Nanobody swaps against a DUF1027 domain

The target was a DUF1027 domain-containing protein from the Terrabacteria group, possibly one domain of a longer chain. The site combined an N-terminal strand, an acidic helical stretch with exposed hydrophobic side chains, and the C-terminal tail.

Target sequence: MIIETEVGSFEIVKNYRDAFDITKFVERYVDVAFDRYTYIVGDMASDILRLRGFSQDPKGVNGYKKIPDYINESCNHNCPFYVLKRIKKEQVKV

Starting nanobody: QVQLQESGGGLVQAGGSLRLSCAASGNRLSYFANGWYRQAPGKERELVAGIRRKGETNYADSVKGRFTISRDNAKNTVYLQMNSLKPEDTAVYYCAVLVLLRTSSGESLKYWGQGTQVTVSS

Structure prediction before any mutation:
């Protein structure tokens, strides 16, 4: 499923336990913190939405290959979470 | 979860001006795209002016050069300045906040105000 928002277009890659809430996602999105990341993970581990960015570069501290370990460490007791992948849409003619 | 209240409508003579305001509560307008729409009797609601999260604006061809959308983030308010009004501008004007622009299945999520009447007499 692809969503178009004011903070980007994303593929919903994972939506565990229906965690995704578009309004809360846009509220929590901070442009300077997340615009650089291809992947955004949202989790509800503390009953409050937390966002974390991961890069497409697998060699970095924030590489996307760290997402499973992040979820295992941050999502105690099977907490709801989602994974978004930023996509670039081709310009659509009007 | 967003509440919108329009104001500034009324009766005005052709060639006149009005300024519509839309005060928001429950969330910040600057997070989302915002728009002014209008609906005349017997017609579908149409976009008049839009403003993006980053401030880019767009207008319907019928109002270009006459109407200006703006947003005051400190007051959490979006405005529509309407100049050189014509009888065909007569409509109910609605403020909207666009939270989800579109999904791949065609869904969207918008919040609407109650609307404010604008009547332009000849």
């Amino acid at each position: 499923m692809i969503i178009e928002t004011e903070v980007g277009s994303f593929e919903i890659v994972k939506n565990y336990r229906d965690a995704f809430d578009i309004t809360k996602f846009v509220e929590r999105y901070v442009d300077v913190a997340f615009d650089r990341y291809t992947y955004i993970v949202g989790d509800m581990a503390s009953d409050i939405l937390r966002l974390r960015g991961f890069s497409q570069d697998p060699k970095g501290v924030n590489g996307y290959k760290k997402i499973p370990d992040y979820i295992n460490e941050s999502c105690n007791h099977n907490c709801p979470f989602y994974v978004l992948k930023r996509i670039k849409k081709e310009q659509v003619k009007v | 979860q967003v509440q919108l209240q329009e104001s500034g409508g009324g009766l005005v003579q052709a060639g006149g001006s009005l300024r519509l305001s839309c005060a928001a509560s429950g969330n910040r307008l600057s997070y989302f795209a915002n728009g002014w729409y209008r609906q005349a009797p017997g017609k579908e609601r149409e976009l008049v002016a839009g403003i993006r999260r980053k401030g880019e604006t767009n207008y319907a061809d019928s109002v270009k050069g006459r109407f200006t959308i703006s947003r005051d983030n400190a007051k959490n308010t979006v405005y529509l300045q309407m100049n050189s009004l014509k009888p065909e501008d007569t409509a109910v004007y609605y403020c909207a906040v666009l939270v989800l622009l579109r999904t791949s299945s065609g869904e969207s999520l918008k919040y609407w105000g109650q609307g404010t009447q604008v009547t332009v007499s000849s």

Residues were numbered sequentially along each chain, without an antibody scheme. All structures and binding outcomes here were computer predictions, with nothing measured.

In the starting design, CDR3 ran along the target's first strand, with binder L101 and R102 hydrogen-bonding backbone to backbone with target E4, and binder S104 with target I2. Binder V99 and L100 lay against target I3, I22 and T23. CDR1 met target V26 and E27, while CDR2's R52, R53 and K54 formed salt bridges with target E6, D31 and D35, respectively. Each mutant carried swaps in the nanobody and was compared with the working design, the best up to that point.

The first mutant, Y31K+V99P+S108E, was predicted to bind more weakly. In CDR1, Y31 had rested against target E27, whereas lysine hydrogen-bonded to the backbone of target Y29, a bond that binder R53 lost. Proline at CDR3 position 99 kept target T23 but let go of I22, and position 108 had no lasting contact either way. Reduced packing on the helix may have outweighed the new hydrogen bonds.

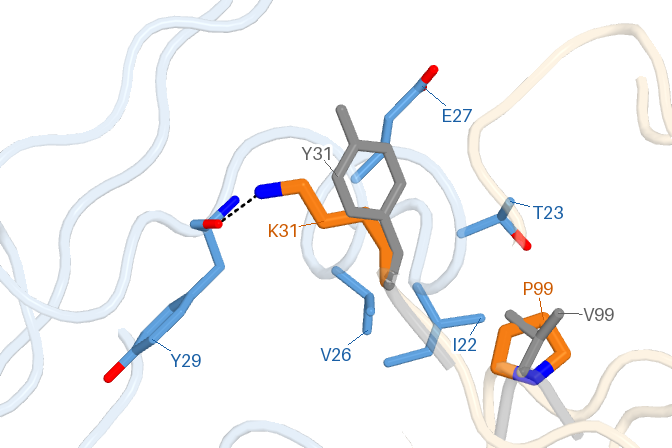
Y31K and V99P beside target I22, T23, V26, E27 and Y29, with old side chains in gray, new ones in orange and target residues in blue. Throughout, dashed lines are the polar contacts of just the one model drawn; a bond that most other predictions lack is treated as absent in the text.

With F32I+R53N+E107Y, predicted binding was far weaker, and no reliable pose emerged. F32 had covered target V26, while E107 only grazed target M1. R53 had lain along target E6 and V7, bonded to the backbone of Y29 and paired with D31. Short, neutral asparagine could not supply that reach or charge, a plausible cost, though the swaps were not separated.

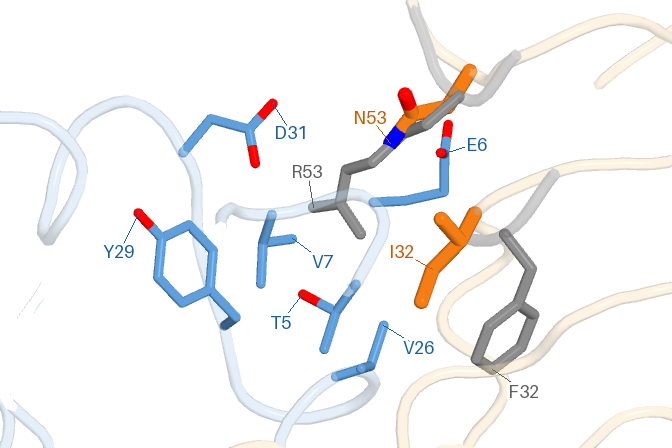
R53N and F32I, laid onto the earlier design's pose, with target T5, E6, V7, V26, Y29 and D31.

N27G+T103S gave stronger predicted binding and became the working design. Glycine gave up CDR1's hydrogen bond from N27 to target E27. In CDR3, T103 had pressed against target M1, while serine, a methyl group smaller, only brushed I2 and I3. Binder Y111 gained a hydrogen bond to target T23. Since both swapped positions lost contact, the contacts did not readily explain the gain.

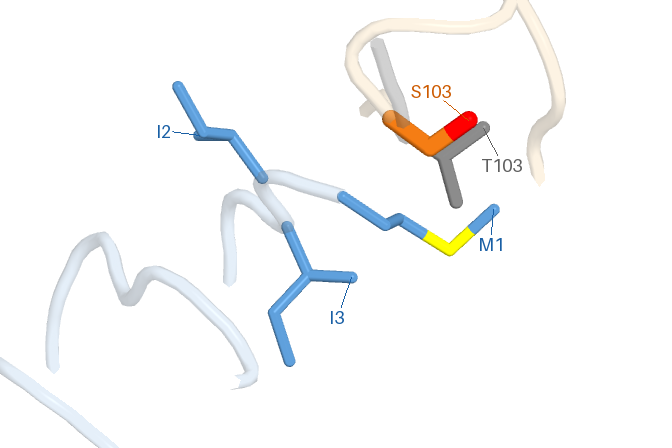
T103S with target M1, I2 and I3.

G50R+L98F weakened predicted binding. L98 in CDR3 had packed against V94 at the end of the target's tail, and G50 in CDR2 had just reached it. Neither larger replacement held a contact. Binder A33 and L47 also lost V94, and R52 lost its bond to the backbone of target V92, suggesting that the added bulk displaced the tail.

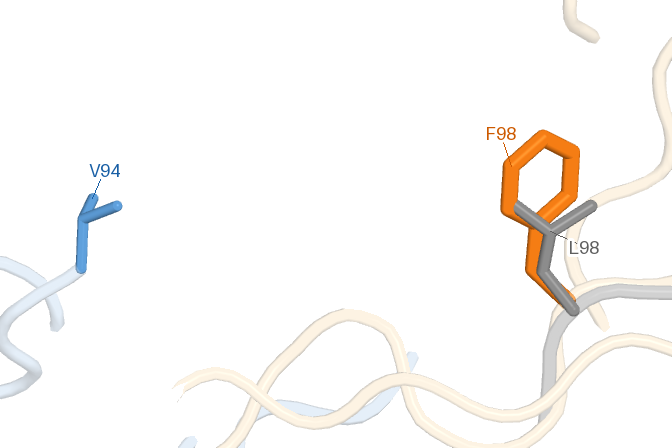
L98F with target V94.

For F32V+L100A, predicted binding fell sharply and the model could not place the nanobody with confidence. F32 had covered target V26 and E27, and L100 had spanned target I3 and I22, between strand and helix. Both swaps shortened hydrophobic side chains, probably leaving too little to cover those surfaces.

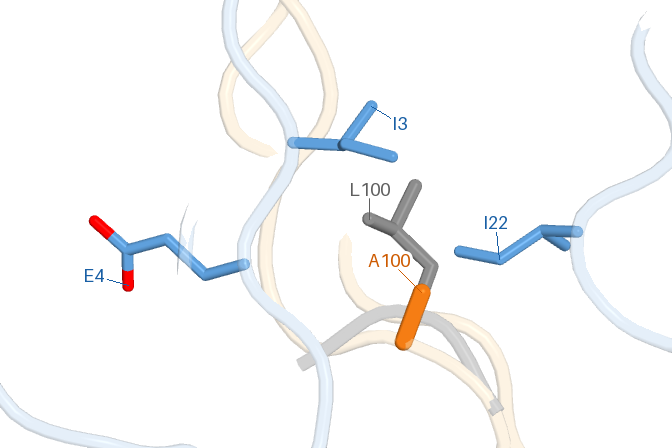
L100A with target I3, E4 and I22.

Y31N+S103T was predicted to bind much more weakly. Asparagine still lay against target E27, and the restored threonine only skimmed target M1, I2 and I3. Binder R53 lost its bond to the backbone of target Y29, while K54 gained a salt bridge to target D31. These modest changes did not account for so large a drop.

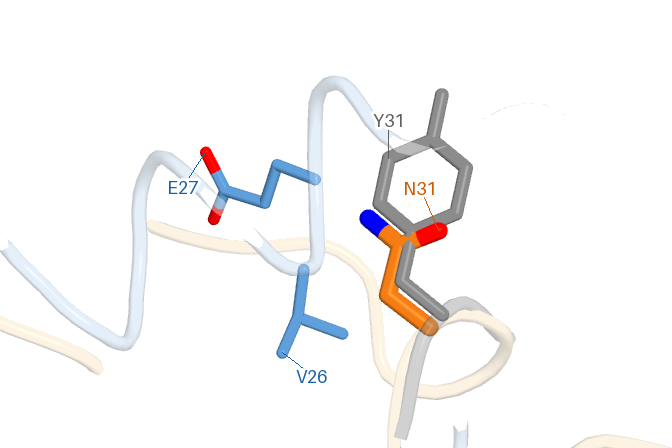
Y31N with target V26 and E27.

R102A+S103T+L109A also left predicted binding far weaker. R102 had paired with target E4 through both backbone and charge, and alanine kept neither interaction. The light contacts of positions 103 and 109 with the target's strand and helix disappeared, as did binder Y111's bond to target T23. Alanine can still make backbone hydrogen bonds, so their loss suggested that this stretch of CDR3 had moved away.

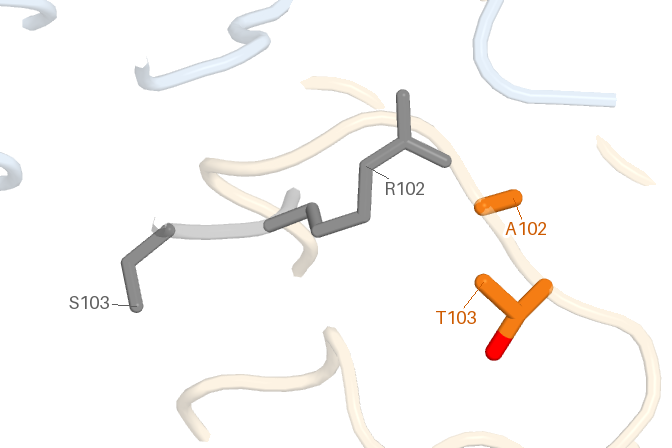
R102A and S103T, with the old binder laid onto the new pose and no target residue close enough to draw.

I51M+R52F, both in CDR2, greatly weakened predicted binding and left no trustworthy pose. I51 had been marginal, just touching target V94. R52 had linked two parts of the target, forming a salt bridge with E6 and hydrogen bonds to Q91 and the backbone of V92. Phenylalanine has neither charge nor side-chain donors, making it the likelier cause.

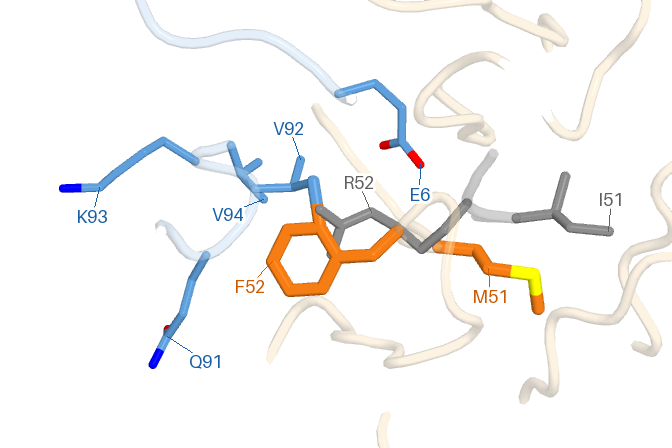
R52F and I51M with target E6, Q91, V92, K93 and V94.

Predicted binding was much weaker for F32H+G50V, and the pose shifted. The smaller, more polar histidine kept target V26 but lost E27. Valine at position 50 made no lasting contact, and binder A33, L47 and R52 lost the same tail contacts as in the G50R mutant. That repetition hinted that the tail needed the room glycine left.

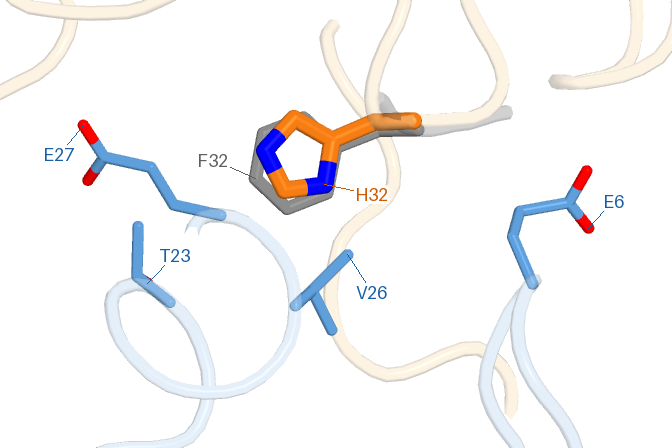
F32H with target E6, T23, V26 and E27.

Y31N+L101M came out weaker in predicted binding. This time asparagine only grazed target E6, V26 and E27. Methionine preserved L101's backbone bond to target E4 and its packing on E4 and T5, but binder A33 and R52 lost their hold on the tail. The drop was smaller than with Y31N+S103T, so the accompanying swap mattered.

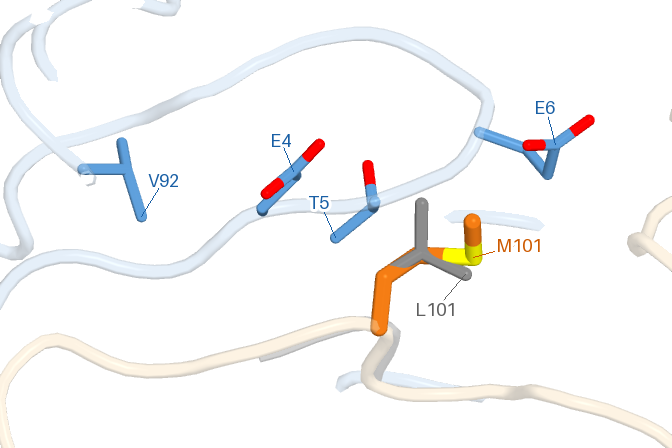
L101M with target E4, T5, E6 and V92.

A33S+L100I weakened predicted binding greatly. Serine in CDR1 added a hydrogen bond to target E6 but lost alanine's contact with V94. Isoleucine still reached target I3 and I22, yet binder V99 and Y111 both lost target T23, which F32 picked up. Branching nearer the backbone at position 100 may have changed how CDR3 sat against the helix.

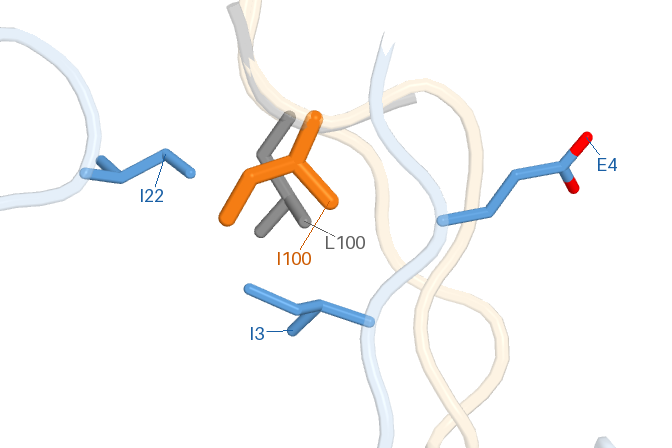
L100I with target I3, E4 and I22.

With L100V+R102I, predicted binding was again far weaker. Valine retained target I3 and I22, and isoleucine retained the backbone bond and packing with target E4, but could not form the salt bridge. Binder F32 lost target E27, while V99 and Y111 lost T23, as they had with L100I. Both the missing charge and a looser fit on the helix could have contributed.

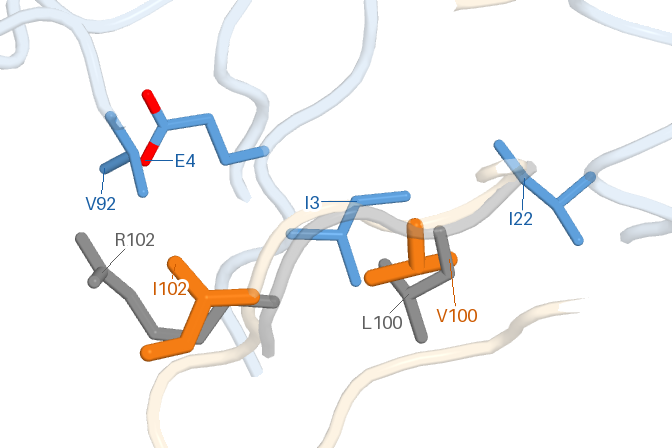
R102I and L100V with target I3, E4, I22 and V92.

F32I+L98I brought a large fall in predicted binding. The phenylalanine's packing on target V26 and E27 shrank to a glancing touch of V26, and position 98 now scarcely reached target V94. Both new side chains were hydrophobic, so shape and reach appeared to matter beyond hydrophobicity alone.

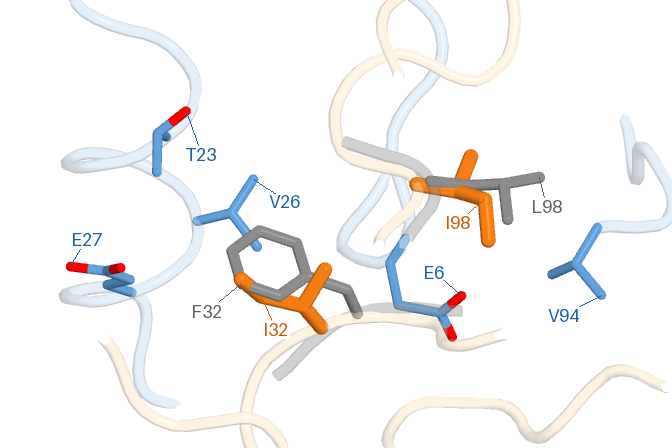
F32I and L98I with target E6, T23, V26, E27 and V94.

A33Y+Y111W strengthened predicted binding, and both swaps entered the working design. Tyrosine packed against target E6 and V94, as alanine had, but offered a larger surface. Tryptophan at the end of CDR3 traded Y111's hydrogen bond to target T23 for a light touch. Binder R52 moved its packing from target V94 to Q91. Better filling beside the tail was one possible explanation, though neither swap was tested alone.

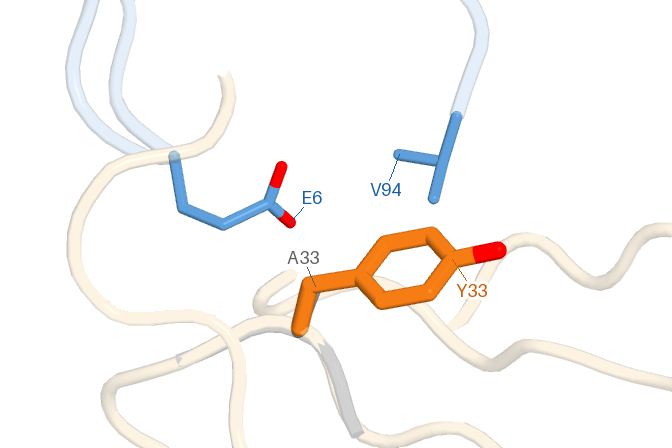
A33Y with target E6 and V94.

G27N+L29I+L101I gave stronger predicted binding and was carried forward as the working design. Asparagine restored the hydrogen bond to target E27, while binder position 29 stayed out of contact. Isoleucine kept L101's backbone bond to target E4 and its packing on E4, T5 and V92, and added V94. Binder R102 gained a bond to the backbone of target K93, and K54 packed against target D31, although Y33 lost target E6 and L47 lost V94. A closer fit between CDR3 and the tail may have helped.

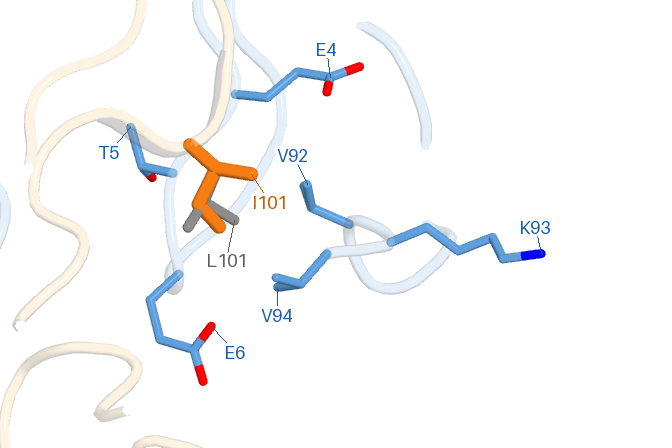
L101I with target E4, T5, E6, V92, K93 and V94.

Y33M+S103W was predicted to bind far more weakly. Methionine lay against target E6 instead of V94, and tryptophan pressed on target M1 and I3, which serine had only brushed. Binder R52 and E56 lost target Q91, and R52 came near the like-charged target K89. The extra contact at the strand seemed not to compensate for a disturbed tail.

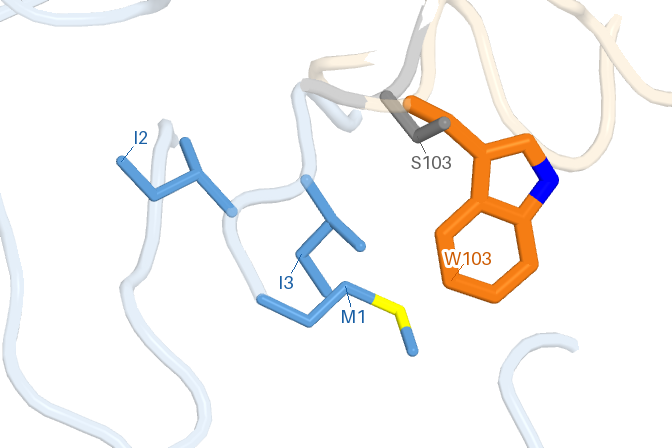
S103W with target M1, I2 and I3.

R52H+E107K reduced predicted binding. Histidine packed and hydrogen-bonded with target E6, but lacked arginine's salt bridge and its contacts with target Q91 and V92. Lysine lost E107's faint contact with target M1. Binder E56 and I101 also let go of the tail. As with phenylalanine, a shorter, largely uncharged side chain at position 52 seemed unable to link E6 to the tail.

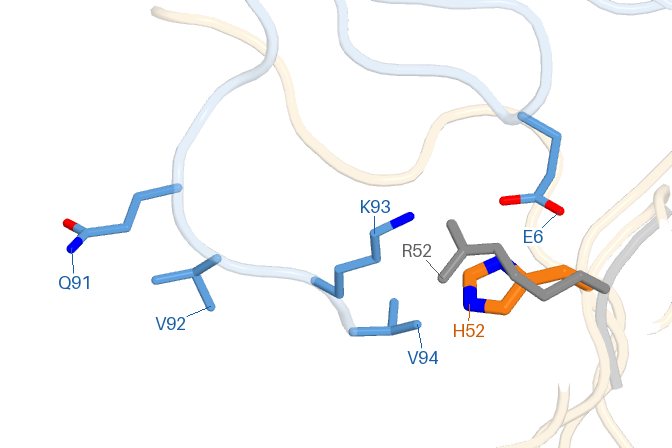
R52H with target E6, Q91, V92, K93 and V94.

The best design overall was therefore the G27N+L29I+L101I mutant. It differed from the start by L29I+A33Y+L101I+T103S+Y111W, with position 27 back to asparagine. Its predicted binding was far stronger than the starting design's, and its interface was modelled with confidence.

Final nanobody: QVQLQESGGGLVQAGGSLRLSCAASGNRISYFYNGWYRQAPGKERELVAGIRRKGETNYADSVKGRFTISRDNAKNTVYLQMNSLKPEDTAVYYCAVLVLIRSSSGESLKWWGQGTQVTVSS

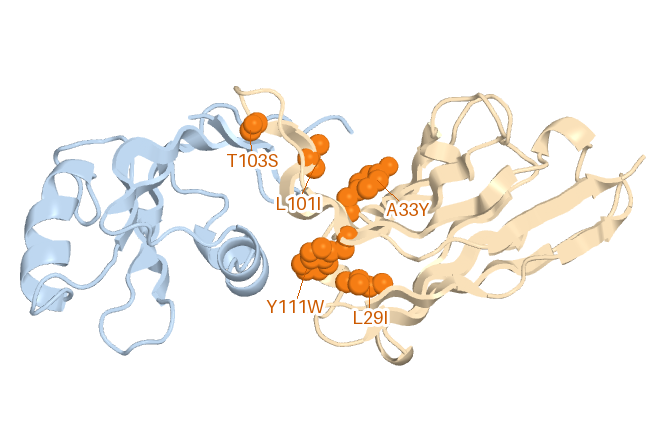
The whole final complex, with the target in pale blue, the binder in pale orange and side chains that differ from the start as orange spheres.

The predictions favored a binder that paired its CDR3 backbone with target I2 and E4 and placed long, positive side chains on the acidic residues: binder R102 at target E4, R52 at E6, R53 at D31 and K54 at D35. They favored phenylalanine at binder position 32 over target V26, leucine at 100 between target I3 and I22, and tyrosine at 31 and valine at 99 against the helix. For the target's tail, they favored binder Y33, L98 and I101 around V94, with R52 and E56 reaching Q91 and glycine leaving room at position 50. Position 103 fared best as a small serine.

Because swaps always came in groups, these preferences remained inferences. The predictions argued against replacing binder F32 or L100, even with other hydrophobic residues, against removing the interface arginines, and against enlarging positions 50 or 103. Designs tended to fare best when they held the target's strand, helix and tail together.